Biochemist: At the heart of this site is an isoleucine on a strand, with arginines and an aspartate nearby. The target is a carboxypeptidase regulatory-like domain-containing protein from a Betaproteobacteria bacterium.

Its sequence: MMPTTRRFLLGLVVISLAAAAHADEGTLPPERSQGSVTYVSGGIGKDESDAMKQAASRYSLAIEMASPASPRAEYVADVKIDIRDQRGATVLNTISDGPILLANLPPGRYTVSATKDGASQRRDIIIGSGARPRVMFSFPEPN

The starting minibinder: SNDDDALKGDFDPDYFRDFEKDMQEQIREYEQMLKKDPGDPFVRRAYDQEQQILDEVEEAFYKRYPDEQ

The two are predicted to dock like this:
Amino acid sequence: MMPTTRRFLLGLVVISLAAAAHADEGTLPPERSQGSVTYVSGGIGKDESDAMKQAASRYSLAIEMASPASPRAEYVADVKIDIRDQRGATVLNTISDGPILLANLPPGRYTVSATKDGASQRRDIIIGSGARPRVMFSFPEPN
Amino acid sequence: SNDDDALKGDFDPDYFRDFEKDMQEQIREYEQMLKKDPGDPFVRRAYDQEQQILDEVEEAFYKRYPDEQ
């Protein structure tokens, strides 16, 4: 019956209006496009990973491809990412360059599929609900 | 090689908290959608999946960083 009480984190209000308006937050990979969808793929190494994590708030969708038991990020690269709308039309089809993919999708309902080593996983997401979906695909440790 | 810095980068506590917050907000919005249309199978699947992912991410994070509760 009792609602879950969440503690407010009194965050550090360190808002830097620095000229970090350029897309280069350290080593952010180049932004690409397929139709109306813009995306960034990468996250290999600490600097690129940190840059992408900081950039994630500028994208409606963040996909993480992780193995909780694997210490190496490159084991989660080369994932085929296929995003389709409810009509089944592909809006993004790419091969990930690392464990993080950030994408701006128009509002709508989508199915995100991740395929690695012949095994596919699927997530249903909704863009435009106010929150920005965050998706994780977990892969087993390599042999 | 097995570098602890690479592992910690994947589970940075500040990034995790932002990730967790975004997932919790998404779940609340799915709950509102299901309240309005309880029979929507797409929202039901998205909701169930997001709940499962949040549980898994929280378990993995607090196993690795038990002091960050």
């Amino acid at each position: 019956m009792m609602p879950t009480t969440r503690r407010f984190l009194l965050g550090l209000v360190v808002i830097s209006l620095a000229a970090a308006a350029h897309a280069d937050e350290g080593t952010l990979p180049p932004e690409r496009s397929q139709g109306s969808v813009t995306y960034v793929s990468g996250g290999i190494g600490k600097d690129e990973s940190d840059a992408m994590k900081q950039a994630a708030s500028r994208y409606s969708l963040a996909i993480e491809m992780a193995s909780p038991a694997s210490p190496r990020a490159e084991y989660v690269a080369d994932v085929k990412i296929d995003i389709r709308d409810q009509r089944g039309a592909t809006v993004l089809n790419t091969i990930s360059d690392g464990p993080i993919l950030l994408a701006n999708l128009p509002p709508g309902r989508y199915t995100v599929s991740a395929t690695k080593d012949g095994a596919s996983q699927r997530r249903d997401i909704i863009i435009g609900s106010g929150a920005r979906p965050r998706v994780m695909f977990s892969f087993p440790e390599p042999n | 090689s097995n570098d602890d810095d690479a592992l910690k980068g994947d589970f940075d506590p500040d990034y995790f908290r932002d990730f967790e917050k975004d997932m919790q907000e998404q779940i609340r919005e799915y709950e509102q959608m299901l309240k309005k249309d309880p029979g929507d199978p797409f929202v039901r699947r998205a909701y169930d999946q997001e709940q499962q992912i949040l549980d898994e991410v929280e378990e993995a994070f607090y196993k690795r960083y038990p002091d960050e509760q």

Structural biologist: That is the target's Ile126, covered by the binder's Tyr30, Met33, Phe42 and Val43. Every structure and binding effect here is computed, not measured.

Biochemist: Round one changes the binder's Phe42 to Trp and Ile53 to Phe. Phe42 rests on the target's Arg109, Tyr110, Asp124 and Ile126, and Ile53 on its Arg123. How does the variant bind?

Structural biologist: About as the start does, by prediction, so the start remains the current lead. Trp42 hydrogen-bonds to the target's Ile125 backbone and Phe53 reaches its Met136, but the binder shifts and loses contacts elsewhere, perhaps cancelling any gain.

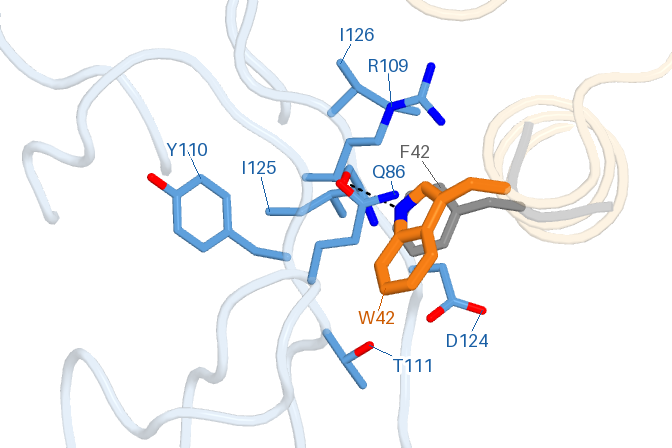
Phe42 to Trp near the target's Arg109, Ile125 and Ile126, with the old side chain gray, the new one orange and target residues blue. These views use one predicted model apiece and draw its polar contacts as dashes; a bond that most other predictions lack is treated as absent in the text.

Biochemist: Now Phe42 to Tyr, with Asp40 to Pro. Asp40, in the loop between the binder's helices, forms a salt bridge with the target's Arg109. Better or worse?

Structural biologist: Far worse in the prediction, with no reliable placement on the target. Proline removes the charge and constrains the loop, though either mutation could be responsible.

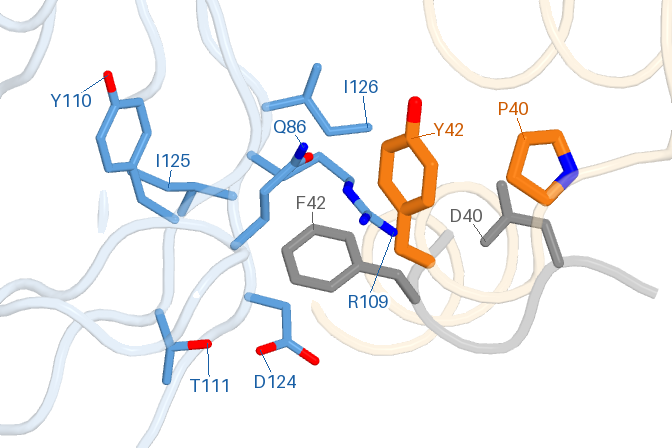
Phe42 to Tyr and Asp40 to Pro, with the target's Arg109, Asp124 and Ile126.

Biochemist: Any binding penalty from Asp10 to Leu with Tyr15 to Asp? Asp10, in the opening loop, grazes the target's Lys53. Tyr15, on the first helix, lies against that lysine and hydrogen-bonds to the target's Glu64.

Structural biologist: None; it's a predicted bonus, and this becomes the current lead. In a shifted pose, Leu10 settles against the target's Ala66 and Tyr75, while Asp15 forms a salt bridge with its Lys53. Nonpolar packing and charge pairing could both contribute.

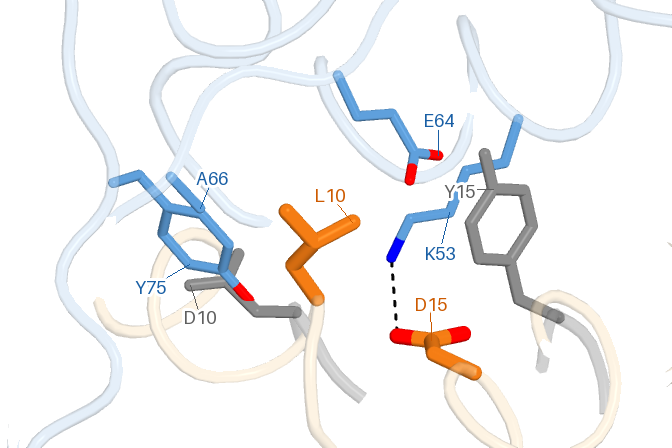
Asp10 to Leu and Tyr15 to Asp among the target's Lys53, Glu64, Ala66 and Tyr75.

Biochemist: Take Leu7 to Ile, Arg45 to Phe, Gln49 to Ala and Ile53 to Val. Leu7 touches the target's Tyr75. On the second helix, Arg45 and Gln49 bond to the target's Asp124, and Ile53 meets its Arg123 and Met136. How does that compare?

Structural biologist: It is predicted to bind much more weakly than the current lead. Ile7 only brushes the target, and Val53 keeps just the methionine. Phe45 and Ala49 cannot supply the salt bridge and hydrogen bonds to the aspartate, a plausible cause, though not an isolated one.

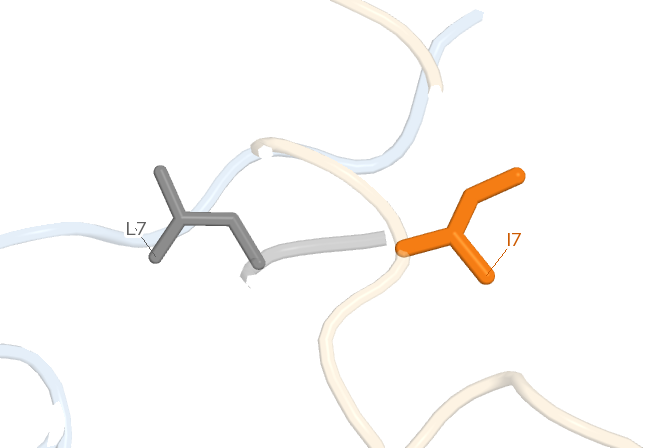
Leu7 to Ile, the old binder overlaid on the new pose, with no target residue near enough to draw.

Biochemist: Would you order Ala46 to Asn with Arg64 to Ser? Ala46 sits against the target's Asp124, and Arg64 skims its Pro71 to Ala73.

Structural biologist: No, predicted binding drops sharply. Asn46 reaches the target's Ile126, and Ser64 makes no lasting contact. The binder moves and Gln49 loses its hydrogen bond to the target's Asp124 backbone, so asparagine may crowd a close fit.

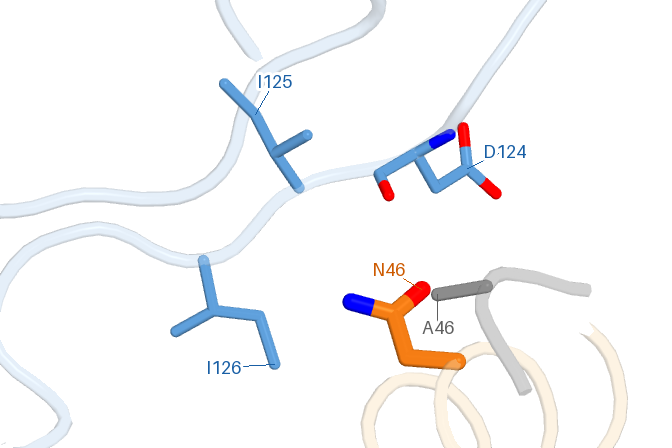
Ala46 to Asn beside the target's Asp124, Ile125 and Ile126.

Biochemist: Does Asn2 to Asp cost anything? Asn2 has no stable contact in the current lead.

Structural biologist: No predicted cost, and no bonus either. Asp2 also stays free, so its charge probably matters little. The current lead stands.

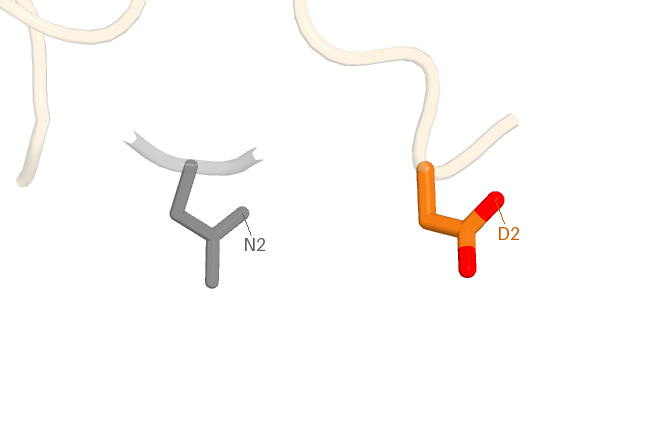
Asn2 to Asp, the old binder overlaid on the new pose, with no target residue within drawing range.

Biochemist: Describe Leu10 to Asn with Phe42 to Asp. Leu10 lies on the target's Ala66 and Tyr75, and Phe42 spans its Arg109 and Asp124 to Ile126.

Structural biologist: Modelled binding is far weaker. Both new residues hardly reach the target. Trading hydrophobic side chains for small polar ones probably leaves both patches uncovered.

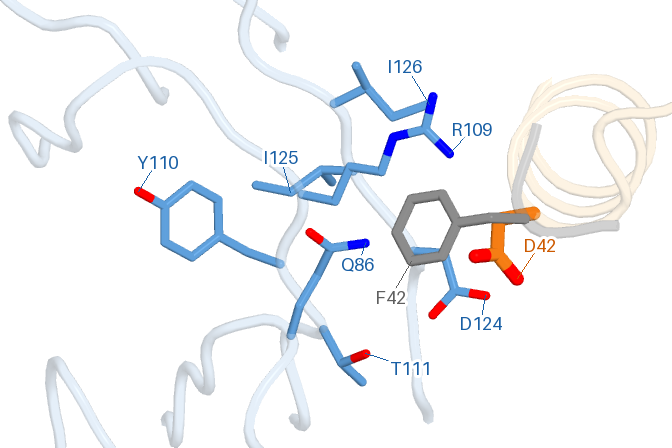
Phe42 to Asp facing the target's Arg109, Asp124 and Ile126.

Biochemist: Is Ile53 to Thr alone better or worse? The isoleucine contacts the target's Arg123 and Met136.

Structural biologist: Neither; the prediction is about the same, and it isn't kept. Thr53 retains the methionine and hydrogen-bonds to the arginine, apparently an even trade.

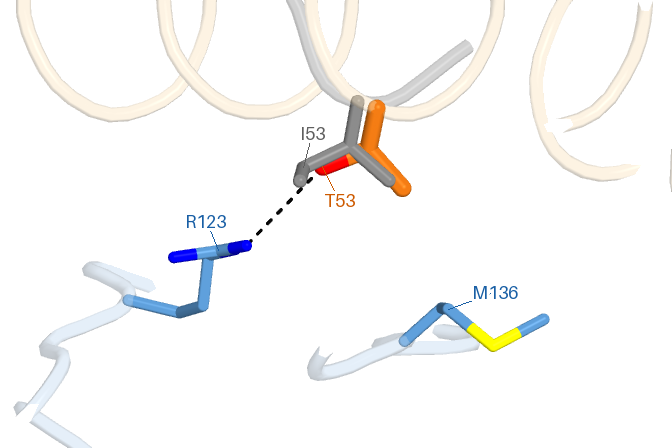
Ile53 to Thr with the target's Arg123 and Met136.

Biochemist: Any penalty from Asn2 to Glu with Asp22 to His? Asn2 is free, while Asp22, on the first helix, forms a salt bridge with the target's Arg134.

Structural biologist: Yes, a predicted penalty. Glu2 stays free. His22 hydrogen-bonds to the target's Arg132 backbone but loses the salt bridge, which is the likelier cause.

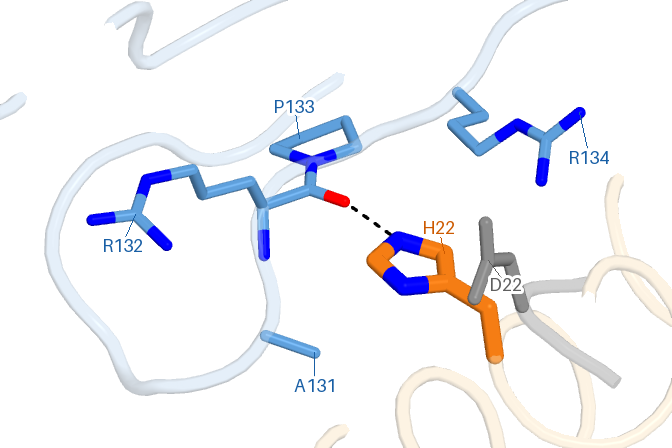
Asp22 to His near the target's Arg132 and Arg134.

Biochemist: Consider Phe42 to Leu, Val43 to Ile, Ala46 to Gly and Ile53 to Val. The first three cover the target's Asp124 to Ile126, and Ile53 its Arg123 and Met136. How does it bind?

Structural biologist: Far more weakly, by prediction, with no dependable binding mode. Glycine may loosen the helix while the others reshape its face, but I can't separate their effects.

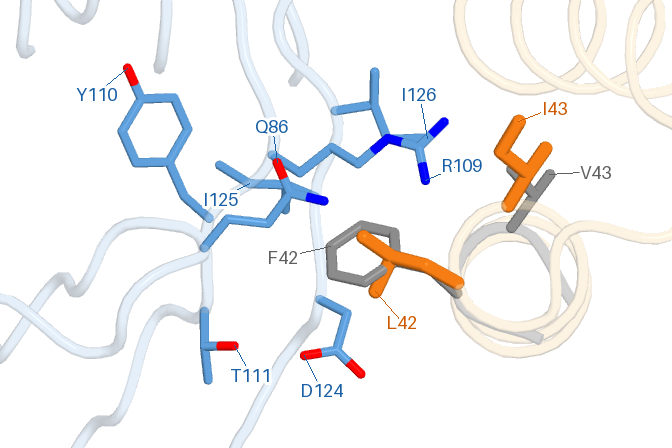
Phe42 to Leu and Val43 to Ile, with the target's Arg109, Asp124 and Ile126.

Biochemist: Should I order Ala6 to Lys with Ala46 to Leu? Ala6 brushes the target's Gly45, Lys46 and Tyr75, and Ala46 rests on its Asp124.

Structural biologist: No, expected binding drops. Lys6 finds no partner. Leu46 touches more of the target's strand, but the pose shifts and Gln49 loses a hydrogen bond to the target's Asp124. As with asparagine, crowding is plausible but unproven.

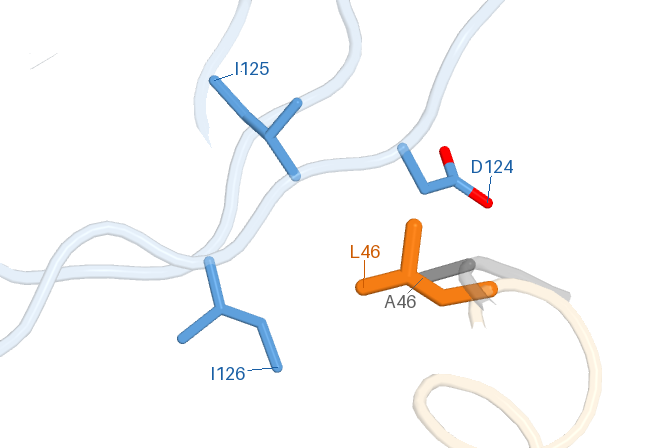
Ala46 to Leu against the target's Asp124, Ile125 and Ile126.

Biochemist: What about Ala6 to Trp, Met23 to Gln, Asp40 to Trp and Gln49 to Arg? Ala6 and Met23 touch the target lightly, Asp40 pairs with its Arg109, and Gln49 holds its Arg123 and Asp124. Any penalty?

Structural biologist: A large predicted one, and the binder's position is too uncertain to read contacts. Losing the salt bridge could hurt, as could placing arginine beside the target's Arg123.

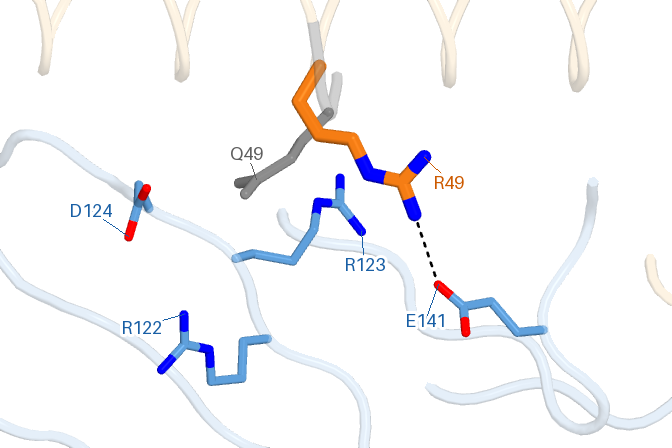
Gln49 to Arg, with the target's Arg122, Arg123 and Asp124.

Biochemist: Next, Asp3 to Tyr, Phe19 to Tyr, Glu29 to Asp and Ile53 to Thr. Asp3 is free, Phe19 lies on the target's Arg134 and Met136, Glu29 bonds to its Ala131 backbone, and Ile53 meets its Arg123 and Met136. How does this compare?

Structural biologist: It is predicted to bind more tightly and becomes the current lead. Tyr3 lands on the target's Met136 and Ser138, Tyr19 keeps the arginine, Asp29 keeps the backbone bond, and Thr53 hardly touches. The new aromatic contact may anchor the opening loop, but the credit belongs to the set.

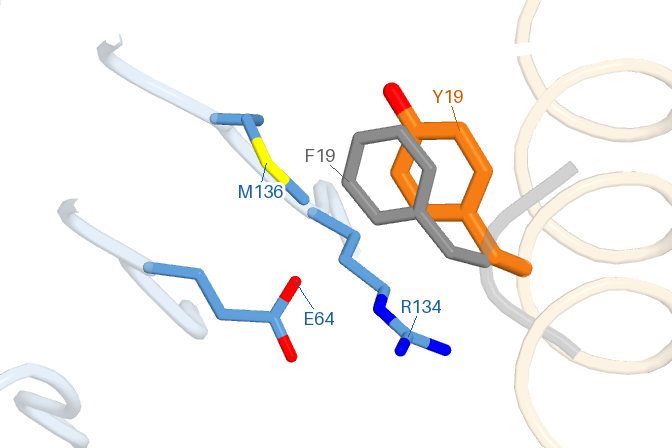
Phe19 to Tyr near the target's Glu64, Arg134 and Met136.

Biochemist: Is Phe42 to Gln better or worse? The ring still spans the target's Arg109 and Asp124 to Ile126.

Structural biologist: Neither, as modelled, so phenylalanine stays. Gln42 gives up the isoleucines but hydrogen-bonds to the target's Tyr110 backbone and Asp124, which seems to compensate.

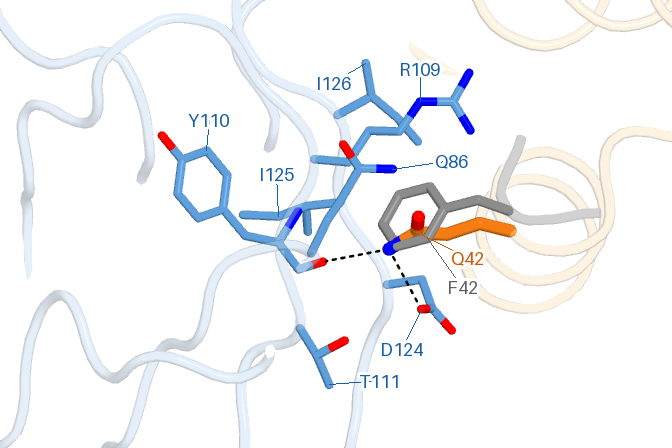
Phe42 to Gln among the target's Arg109, Tyr110 and Asp124.

Biochemist: Any penalty from Phe42 to Asp alone, at that same patch?

Structural biologist: Yes, a large one in the prediction. Asp42 forms a salt bridge with the target's Arg109 but loses the strand from Asp124 to Ile126, and the binder shifts. Since glutamine is tolerated, polarity alone is an unlikely explanation. Aspartate is probably too short, and may be repelled by the target's Asp124.

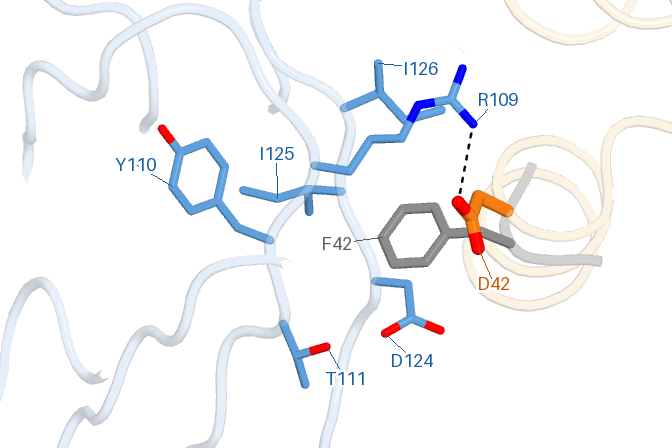
Phe42 to Asp near the target's Arg109, Asp124 and Ile126.

Biochemist: Describe Asn2 to Tyr with Phe11 to Gln. Asn2 now grazes the target's Pro68 and Ser138, and Phe11 leans on its Met136.

Structural biologist: It is expected to bind more weakly than the current lead. Tyr2 only skims the target's Arg72 and Glu74, Gln11 loses contact, and the pose moves. Removing a ring from the methionine may be the main cost.

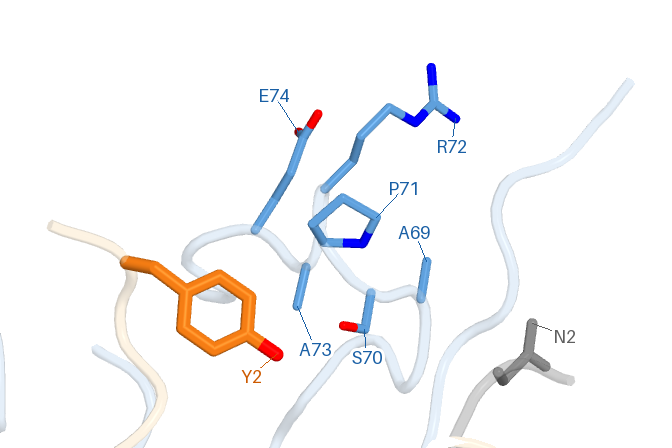
Asn2 to Tyr, the old binder overlaid on the new pose, near the target's Pro71, Arg72 and Glu74.

Biochemist: With Asn2 making those light contacts, would you order Asn2 to Asp?

Structural biologist: There's little reason to, as predicted binding is about the same. Asp2 has no steady partner, so those contacts seem dispensable. The current lead stays.

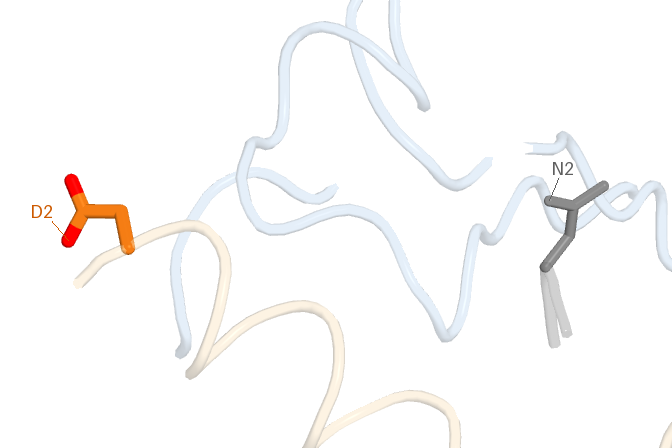
Asn2 to Asp, the old binder superimposed on the new pose, with no target residue close enough to show.

Biochemist: Any penalty from Arg64 to Glu? That binder arginine, late in the second helix, now has no lasting target contact.

Structural biologist: None; it's a predicted bonus, giving a new current lead. The binder's Glu64 makes no steady contact either, so its contacts don't explain the gain. Elsewhere, Tyr3 bonds to the target's Met136 backbone and Tyr19 meets that residue. Extra negative charge might suit this arginine-rich site.

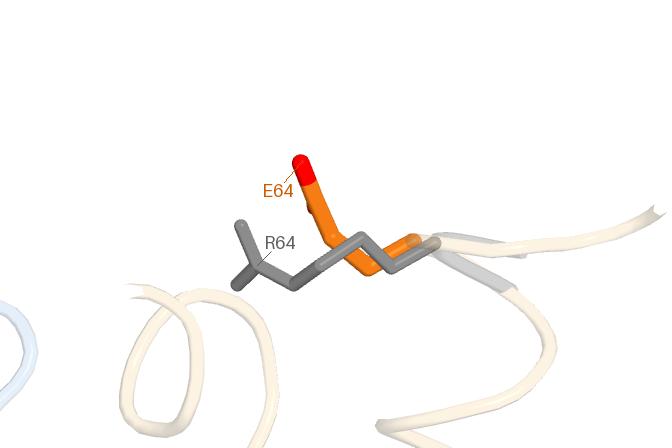
Arg64 to Glu, with no target residue near enough to draw.

Biochemist: How does Asp5 to Ala with Asp29 to Glu compare? Asp5 brushes the target's Pro68, and Asp29 hydrogen-bonds to its Ala131 backbone.

Structural biologist: Modelled binding is weaker. Ala5 rests on the proline, but Glu29 loses the hydrogen bond, and Tyr3 loses its bond to the target's Met136. Glutamate reaches that Ala131 backbone in earlier designs, so length alone is an unlikely explanation.

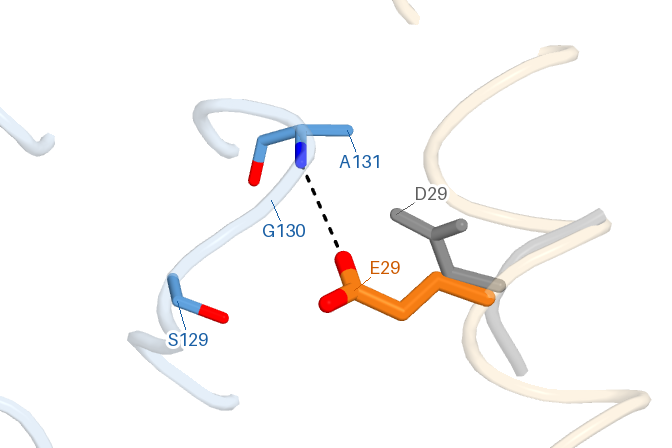
Asp29 to Glu beside the target's Ser129, Gly130 and Ala131.

Biochemist: Which design comes out best?

Structural biologist: The current lead, predicted to bind far better than the start, with a confidently modelled interface. It carries Asp3 to Tyr, Asp10 to Leu, Tyr15 to Asp, Phe19 to Tyr, Glu29 to Asp, Ile53 to Thr and Arg64 to Glu.

Its sequence: SNYDDALKGLFDPDDFRDYEKDMQEQIRDYEQMLKKDPGDPFVRRAYDQEQQTLDEVEEAFYKEYPDEQ

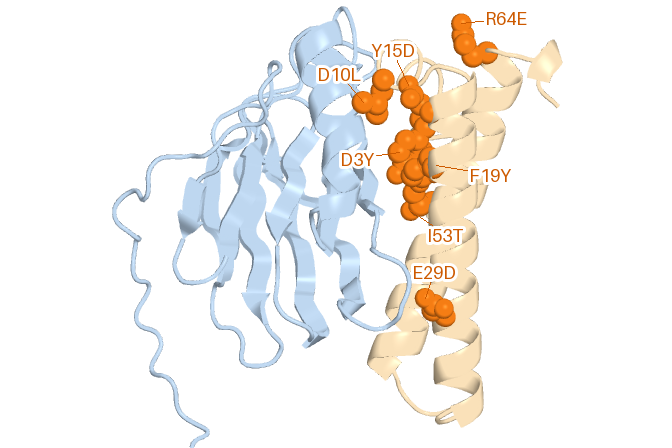
The final complex, with the target pale blue, the binder pale orange and side chains that differ from the start as orange spheres.

Biochemist: So what does this target want?

Structural biologist: The predictions favor hydrophobic cover in two places. The binder's Tyr3, Leu7, Leu10, Phe11 and Tyr19 gather on the target's Met136, while Tyr30, Met33, Phe42 and Val43 cover its Ile126. Around those patches, they favor acids at binder positions 15, 22 and 40, facing the target's Lys53, Arg134 and Arg109. The binder's Arg45 and Gln49 hold the target's Asp124, and Asp29 bonds to its Ala131 backbone. Glutamate is preferred to arginine at binder position 64, while positions 2 and 53 allow some variation.

Binder position 42 seems to need reach, from a ring or a hydrogen-bonding glutamine, and aspartate there is the clearest thing to avoid. More tentatively, since those mutations come in groups, the predictions favor keeping alanine at 46 and not trading salt bridges for bulk.